Changing an antibody Fv against HypC, mutant by mutant

The target is the bacterial hydrogenase maturation factor HypC.

Target sequence: MCLAIPAQILEIGADNMAVLDSRGCRLNASLVLLPGCAVGDWVIVHVGFALSRIDAEEARVTLALLDGVFPEEASA

Starting Fv: VH: DVQLQQSGAELVRPGASVKLSCKASGYLDPGSLNHWVKQTPVHGLEWIGAIYPENGVAAYSQKFKGKATKTADKSSSTAYMELRSLTSEDSAVYYCTISALEYQAPVYWGQGTLVTVSS VL: DIVMTQSPKSMSMSVGERVTLSCKASENVQSLLSWYQQKPEQSPKLLIYGASNRYTGVPDRFTGSGSATDFTLTLSSVQAEDLADYYCGQTYSSNLTFGAGTKLELK

Predicted complex (target, then binder):
């Protein structure tokens, strides 16, 4: 199973379209399939849609693994 | 190894409605989306919309809003699409397909359902 | 909507020839481009995902390449069983779109 790449909602515009950040890159996705999203939420993007909220700790760990960086121990 | 089994061909009159079904078997990743695609010789492959089985929420192509309604039954792994107010323009082969996170693309396809709208 | 333009519309070739099919997107779709094979009276089958990755069981003679807006599917040595229509599709936007297809015929 491939790991999904987390993205954080940076802004929510018209028609449930959002701007997200993933690993420093900006992307767009529709929030229509995942009601109740807010700016700052972490989600998985699939075929142009935001799916599955994930918590910030899970997102941070996943991003660190993808970048080849060990999870930060000091934040524990 | 996911298999999609669609309901049988439909011959219907103009103005009627039809409800198509698509049953999935095998393991599906939780982030999978169910899609419906229309195919005609004139327009080729046209995406109708998607449904997220986890919460039952659907999205529609603008072209098909008001024509199609998608639902899903997570417990039976079955997606449905109802087409209403049928006209000859709705005659087509309709595919269900599932996109998976690993591929970021439709990967599993049903065998297709022929809908023929005749006067 | 992101328009997907495929060329050529059709082509005829002999077994063993090398074939290159083109798919161009009207907007940058990054690498979220897939290729499908559809044989007569069958459903589409995934060949390539992520522009260049072969799906399980797809023969080595199929190679996908490209990014952003320009994509190609290459068959290094066409076989008789490759007679089909070939479609590209993008999954970058929340409105999936497909090309009109390329029909591959054997002489």
């Amino acid at each position: 199973m491939c790991l999904a790449i987390p993205a954080q909602i940076l802004e929510i515009g018209a028609d449930n379209m959002a701007v997200l950040d993933s690993r420093g890159c900006r992307l767009n996705a529709s929030l229509v399939l995942l009601p109740g999203c807010a700016v700052g939420d972490w989600v998985i993007v699939h075929v142009g849609f935001a799916l599955s909220r994930i918590d910030a700790e899970e997102a941070r760990v996943t991003l660190a693994l993808l970048d080849g960086v060990f999870p930060e121990e000091a934040s524990a | 190894d996911v298999q999609l089994q669609q309901s049988g061909a439909e011959l219907v009159r103009p103005g009627a409605s039809v409800k198509l079904s698509c049953k999935a078997s095998g393991y599906l990743d939780p982030g999978s989306l169910n899609h419906w695609v229309k195919q005609t010789p004139v327009h080729g492959l046209e995406w109708i919309g998607a449904i997220y089985p986890e919460n039952g929420v659907a999205a529609y192509s603008q072209k098909f809003k008001g024509k199609a309604t998608k639902t899903a039954d997570k417990s039976s792994s079955t997606a449905y699409m109802e087409l209403r107010s049928l006209t000859s323009e709705d005659s087509a082969v309709y595919y269900c397909t599932i996109s998976a996170l690993e591929y970021q693309a439709p990967v599993y396809w049903g065998q297709g359902t022929l809908v023929t709208v005749s006067s | 909507d992101i328009v997907m333009t495929q060329s050529p519309k059709s082509m005829s070739m002999s077994v063993g020839e090398r074939v290159t099919l083109s798919c161009k997107a009207s907007e940058n779709v990054q690498s979220l481009l897939s290729w499908y094979q559809q044989k007569p009276e069958q459903s589409p089958k995934l060949l390539i995902y992520g522009a260049s990755n072969r799906y399980t069981g797809v023969p080595d003679r199929f190679t996908g390449s490209g990014s952003a807006t320009d994509f190609t599917l290459t068959l290094s040595s066409v076989q008789a069983e490759d007679l089909a229509d070939y479609y590209c599709g993008q999954t970058y936007s929340s409105n999936l779109t497909f090309g009109a297809g390329t029909k591959l015929e054997l002489k």

The structures and effects on binding described here are all computed rather than measured, so take them as a prediction model's plausible guesses.

The first mutant is H:S99->L, in CDR-H3 (H: and L: mark the heavy and light chains, each numbered sequentially, and unprefixed residues are the target's). The serine hydrogen bonds to target H46 through both its backbone and its side chain. Predicted binding is far weaker with leucine, and the Fv can no longer be placed reliably on the target. Leucine has no hydroxyl, so the likely cost is the side-chain bond to the histidine, perhaps compounded by crowding.

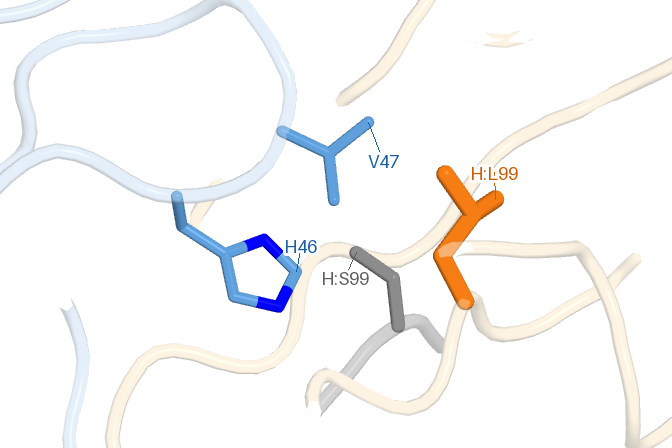
H:S99->L beside target H46 and V47, with the old side chain in gray, the new one in orange and target residues in blue. In every panel, a dashed line is a polar contact in that particular model; a bond that most other predictions lack is treated as absent in the text.

Next, H:Y27->D is paired with H:S99->A. The CDR-H1 tyrosine has no consistent contact with the target, while the serine is the same partner of H46. This pair is predicted to be severely damaging, and no dependable binding mode emerges. Alanine is too small to crowd anything, which again suggests the missing hydroxyl, but replacing the tyrosine could also unsettle CDR-H1, and the two effects cannot be separated.

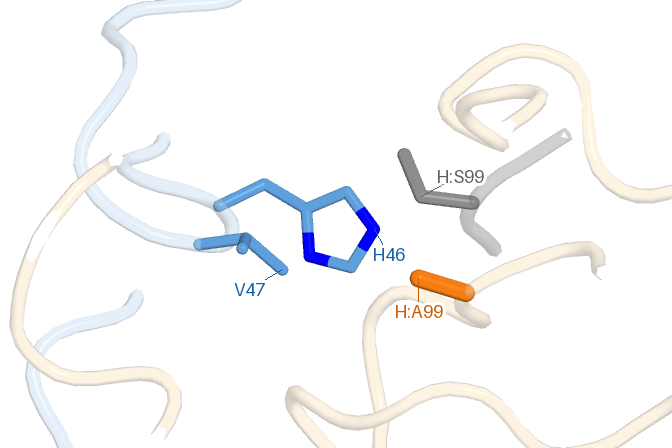
The H:S99->A change with target H46 and V47.

H:Q104->E alters a CDR-H3 glutamine that lies against H46 and hydrogen bonds to it and to the backbone of V45 and V47. The modelled interface improves, and this mutant becomes the parent, the design that further changes are built on. Glutamate keeps the interactions with H46 and V47 but drops the bond to V45. A carboxylate may be a better partner for the histidine than a neutral amide, although the contacts alone do not establish that.

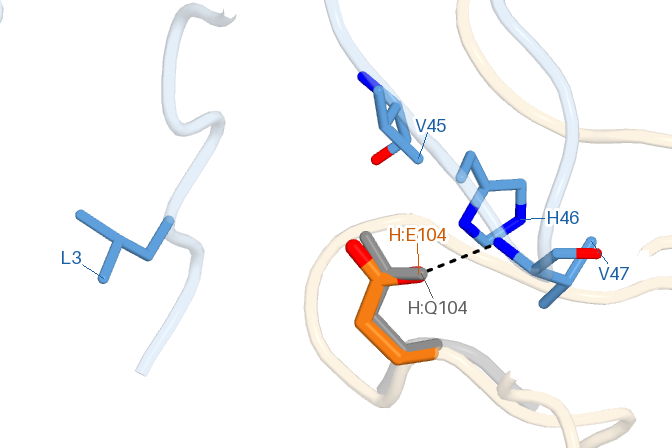
H:Q104->E among target L3, V45, H46 and V47.

In CDR-H1, H:L33->Q replaces a leucine nestled against target L33, H46, F49 and L51. The result is a much poorer predicted binder than the parent. Its placement is too uncertain to read new contacts from. The patch is mostly hydrophobic, and burying an amide there probably costs its bonds to water with little in return.

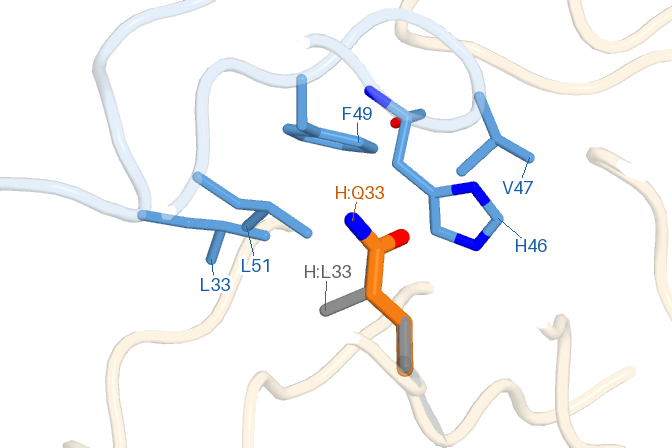
H:L33->Q laid onto the parent's pose, with target L33, H46, F49 and L51.

H:L33->W puts a large aromatic ring in place of that same leucine, next to target L33, H46, F49 and L51. The modelled interface deteriorates sharply, again leaving no trustworthy pose. Taken with the glutamine, this suggests that hydrophobicity is not enough and that the site also needs something close to leucine's size and shape.

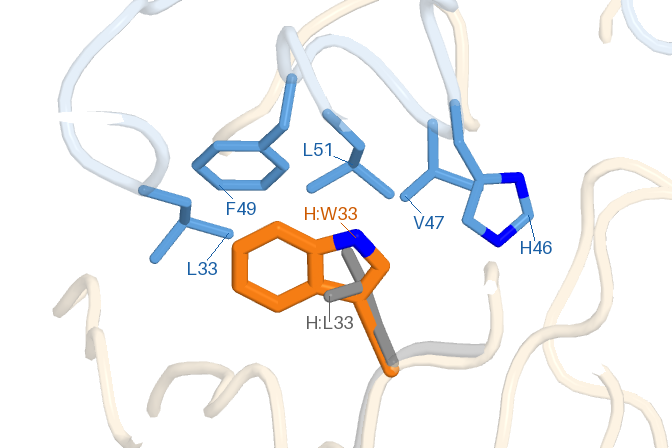
H:L33->W superimposed on the parent's pose, near target L33, H46, F49 and L51.

Two positions earlier in the loop, H:G31->Y adds a side chain where glycine only grazes target H46 and L51. The change is predicted to be beneficial and joins H:E104 in the parent. The tyrosine rests on target I44, L51 and S52, all strand residues. Elsewhere, H:L101 gains contact with A4, and H:Y52 loses its contact with target L33. The ring presumably covers a largely nonpolar surface that glycine leaves bare.

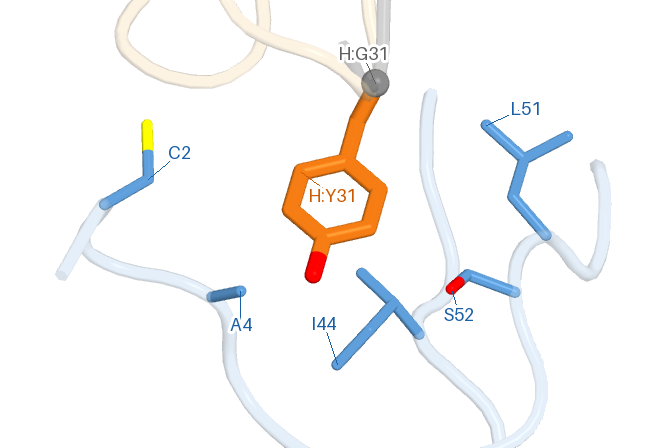
H:G31->Y with target C2, A4, I44, L51 and S52.

H:S99->M tries a flexible side chain in place of the serine that bonds to H46. It is predicted to be strongly deleterious, and the complex has no well-defined arrangement. Leucine, alanine and methionine differ in size and flexibility but all lack the hydroxyl, so losing that hydrogen bond is the simplest reading, bearing in mind that alanine comes with a second change.

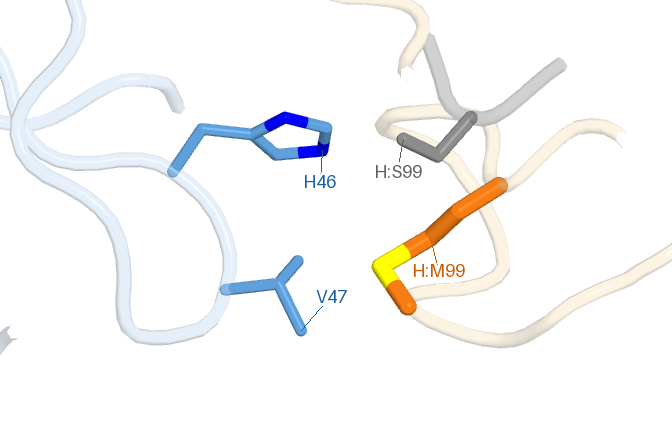
H:S99->M next to target H46 and V47.

In CDR-H2, H:V57->T changes a valine that touches the target loop residues L33 and P35. Predicted binding is about the same, so the parent keeps valine. Threonine retains both contacts and adds a hydrogen bond to the backbone of target L33. The two side chains have similar shapes, and the new bond may only repay the cost of taking the hydroxyl out of water.

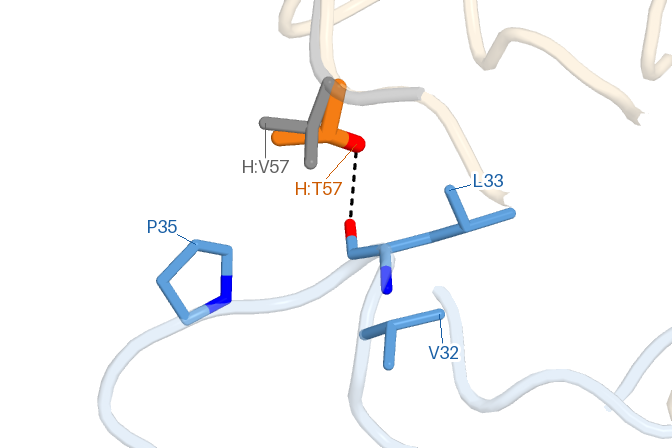
H:V57->T alongside target V32, L33 and P35.

H:Y52->W enlarges a CDR-H2 aromatic that leans on target L51. This is predicted to be neutral and is not carried forward. Tryptophan still meets L51 and also reaches S52. Either ring seems able to cover the leucine, and the extra contact with a small polar residue apparently adds little.

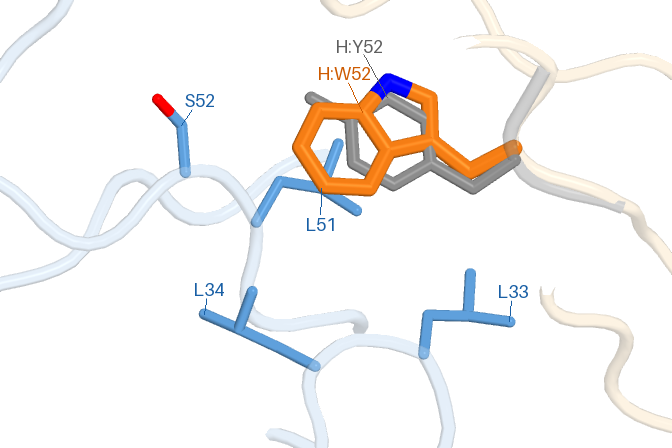
H:Y52->W with target L33, L34, L51 and S52.

On the light chain, L:T91->L replaces a CDR-L3 threonine that sits against V47. The mutant is a poorer predicted binder, and threonine stays. Leucine touches the same valine, so the contacts do not explain the loss. The longer side chain may simply fit less comfortably beside this target loop.

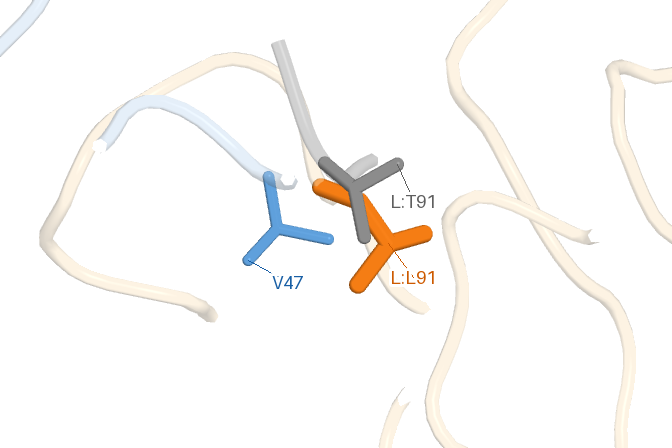
L:T91->L facing target V47.

Another mutant combines H:L33->Y with H:Y52->N. In the parent, the leucine contacts target L33, H46, F49 and L51, and the tyrosine shares L51. Predicted binding becomes far weaker, with no reliable pose to inspect. A bulkier, more polar residue at heavy position 33 would fit the earlier pattern there, but asparagine also removes a ring from beside target L51, so either change or both could be responsible.

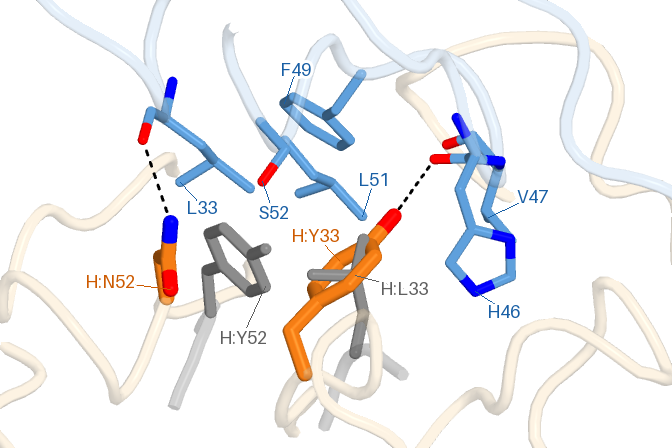
H:L33->Y and H:Y52->N around target L33, H46, F49, L51 and S52.

H:A58->V and H:A59->L enlarge two neighbouring CDR-H2 alanines together. The first only brushes target L33, while the second fits against L33 and F49. The modelled interface deteriorates badly. The new valine stays marginal, and the leucine touches V32 and F49, no longer target L33. H:V57 also loses P35, while L:Y92 picks up target L27. Shifts on both chains suggest that the added bulk nudges the whole Fv out of position, though neither change is tested alone.

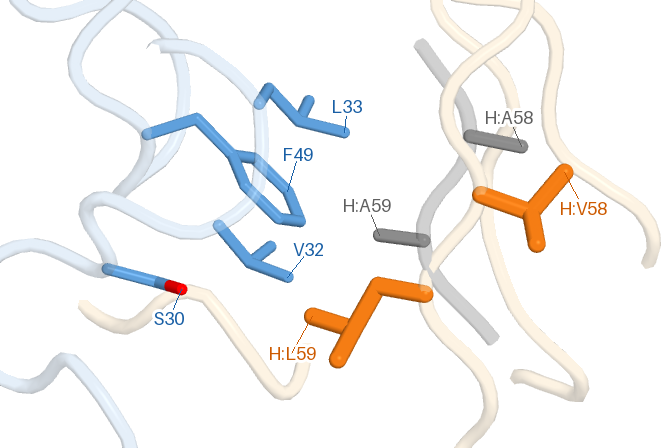
H:A58->V and H:A59->L with target S30, V32, L33 and F49.

L:S94->A removes the hydroxyl from a CDR-L3 serine in contact with F49. The change is predicted to be tolerated, with no real gain, and the parent is unchanged. Alanine meets F49 as serine does, which suggests that this contact does not depend on the hydroxyl.

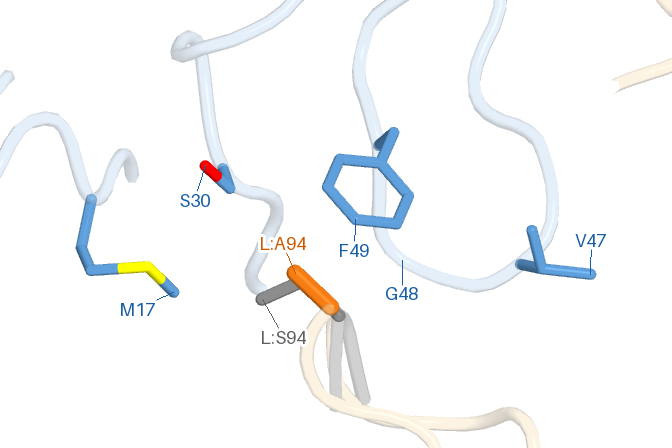
L:S94->A near target V47, G48 and F49.

H:A105->F comes together with L:S94->L. The CDR-H3 alanine has only a glancing contact with V47, and the serine adjoins F49. Together they give a far poorer predicted binder. Phenylalanine still hardly reaches V47, leucine lies against G48 and F49, and H:V57 loses P35. One or both larger side chains may shift the Fv on this target loop, but the blame cannot be divided.

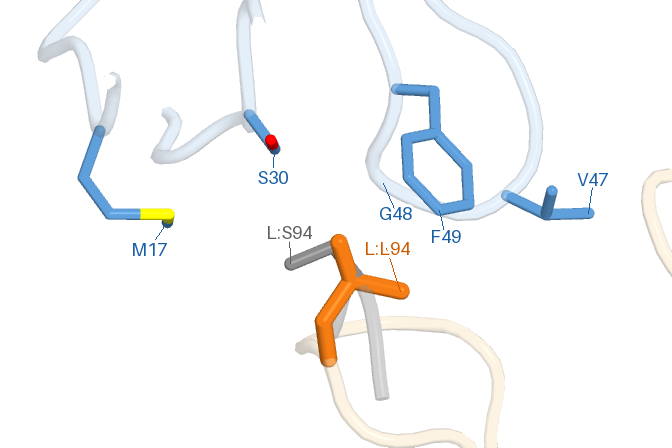
The L:S94->L change with target M17, S30, V47, G48 and F49.

Within CDR-H3, H:L101->T is combined with H:E104->A. The leucine touches A4 and H46, and the glutamate hydrogen bonds to H46 and the V47 backbone. Predicted binding is weaker than the parent's. Threonine keeps both of leucine's partners, whereas alanine loses the hydrogen bonds and scarcely reaches H46 or V47. The contact between H:V57 and P35 goes too. The lost bonds are the likelier cause, although the smaller, more polar threonine could contribute.

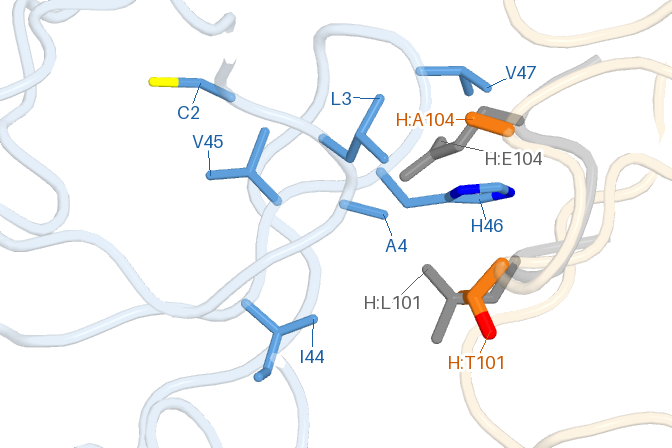
H:L101->T and H:E104->A among target A4, V45, H46 and V47.

H:V57->Q and H:L101->Y change two different loops, where the valine touches target L33 and P35 and the leucine touches A4 and H46. The pair is predicted to be advantageous, and both changes enter the parent. Glutamine keeps the valine's partners. Tyrosine keeps A4 and H46, extends to C2 and I44, and hydrogen bonds to the backbone of I5. A broad ring with a polar tip plausibly suits this mix of nonpolar side chains and accessible backbone, but without single mutants the gain belongs to the pair.

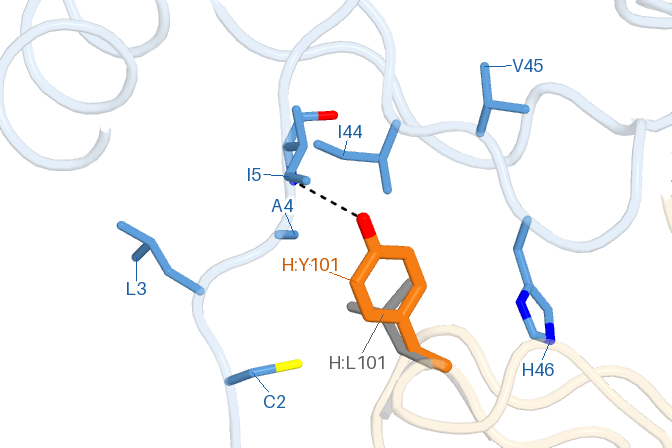
The H:L101->Y change with target C2, A4, I5, I44 and H46.

H:D29->Y replaces a CDR-H1 aspartate that lies against M1. This is predicted to be deleterious, so aspartate stays. Tyrosine makes no lasting contact with the target. Losing M1 is a likely cause, and a short acidic side chain may also suit the target's positively charged amino terminus better than a ring does.

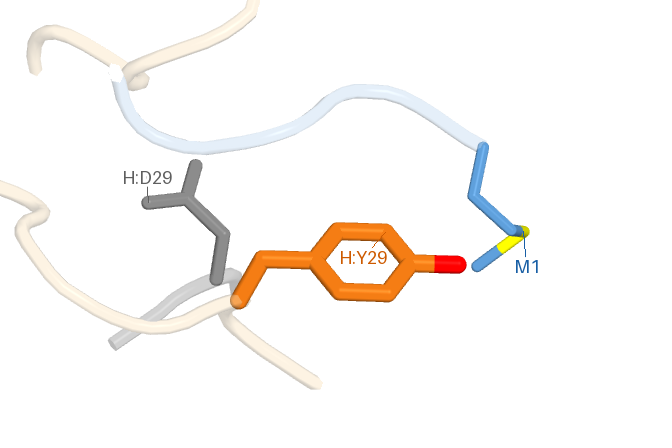
H:D29->Y beside target M1.

The best design overall carries H:G31->Y, H:V57->Q, H:L101->Y and H:Q104->E, with the light chain unchanged. It is a far better predicted binder than the starting Fv, and its interface is modelled with confidence.

Final Fv: VH: DVQLQQSGAELVRPGASVKLSCKASGYLDPYSLNHWVKQTPVHGLEWIGAIYPENGQAAYSQKFKGKATKTADKSSSTAYMELRSLTSEDSAVYYCTISAYEYEAPVYWGQGTLVTVSS VL: DIVMTQSPKSMSMSVGERVTLSCKASENVQSLLSWYQQKPEQSPKLLIYGASNRYTGVPDRFTGSGSATDFTLTLSSVQAEDLADYYCGQTYSSNLTFGAGTKLELK

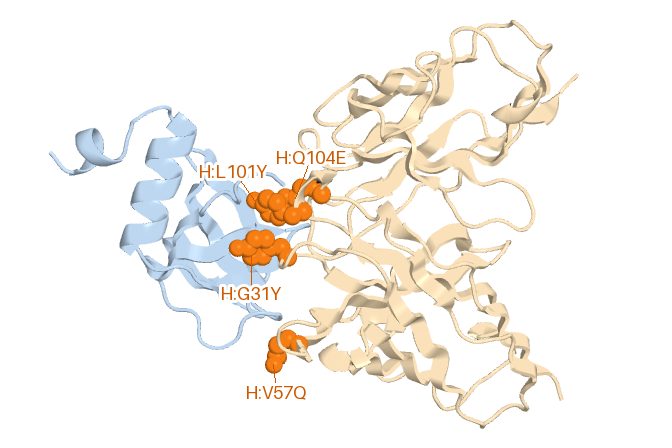
The whole final complex, with the target in pale blue, the binder in pale orange and the side chains that differ from the start as orange spheres.

Against HypC, the predictions favor polar partners for target H46, surrounded by well-fitted nonpolar contacts. H:S99 and H:E104 supply the hydrogen bonds to the histidine, with glutamate preferred to glutamine and also holding the V47 backbone. Leucine is the favored residue of those tried at heavy position 33, where it meets target L33 and F49 in the final complex. H:W47, H:A59 and L:S94 also border F49, L:T91 meets V47, H:N55 bonds to the backbone of target L33, and H:D29 touches M1.

The room for larger side chains appears to lie around target A4 and I44. Tyrosine at heavy position 31 helps predicted binding on its own, and tyrosine at 101 is favored together with glutamine at 57. Some positions look permissive: heavy 52 takes tyrosine or tryptophan, heavy 57 takes threonine as readily as valine, and light 94 takes serine or alanine.

The predictions argue against removing the hydroxyl of H:S99, making H:L33 polar or aromatic, and putting tyrosine at heavy 29 or leucine at light 91. With less certainty, since the evidence comes from paired changes, they also disfavor trimming H:E104 and adding bulk at H:A58, H:A59, H:A105 or L:S94, where small side chains probably let the Fv sit close to the target.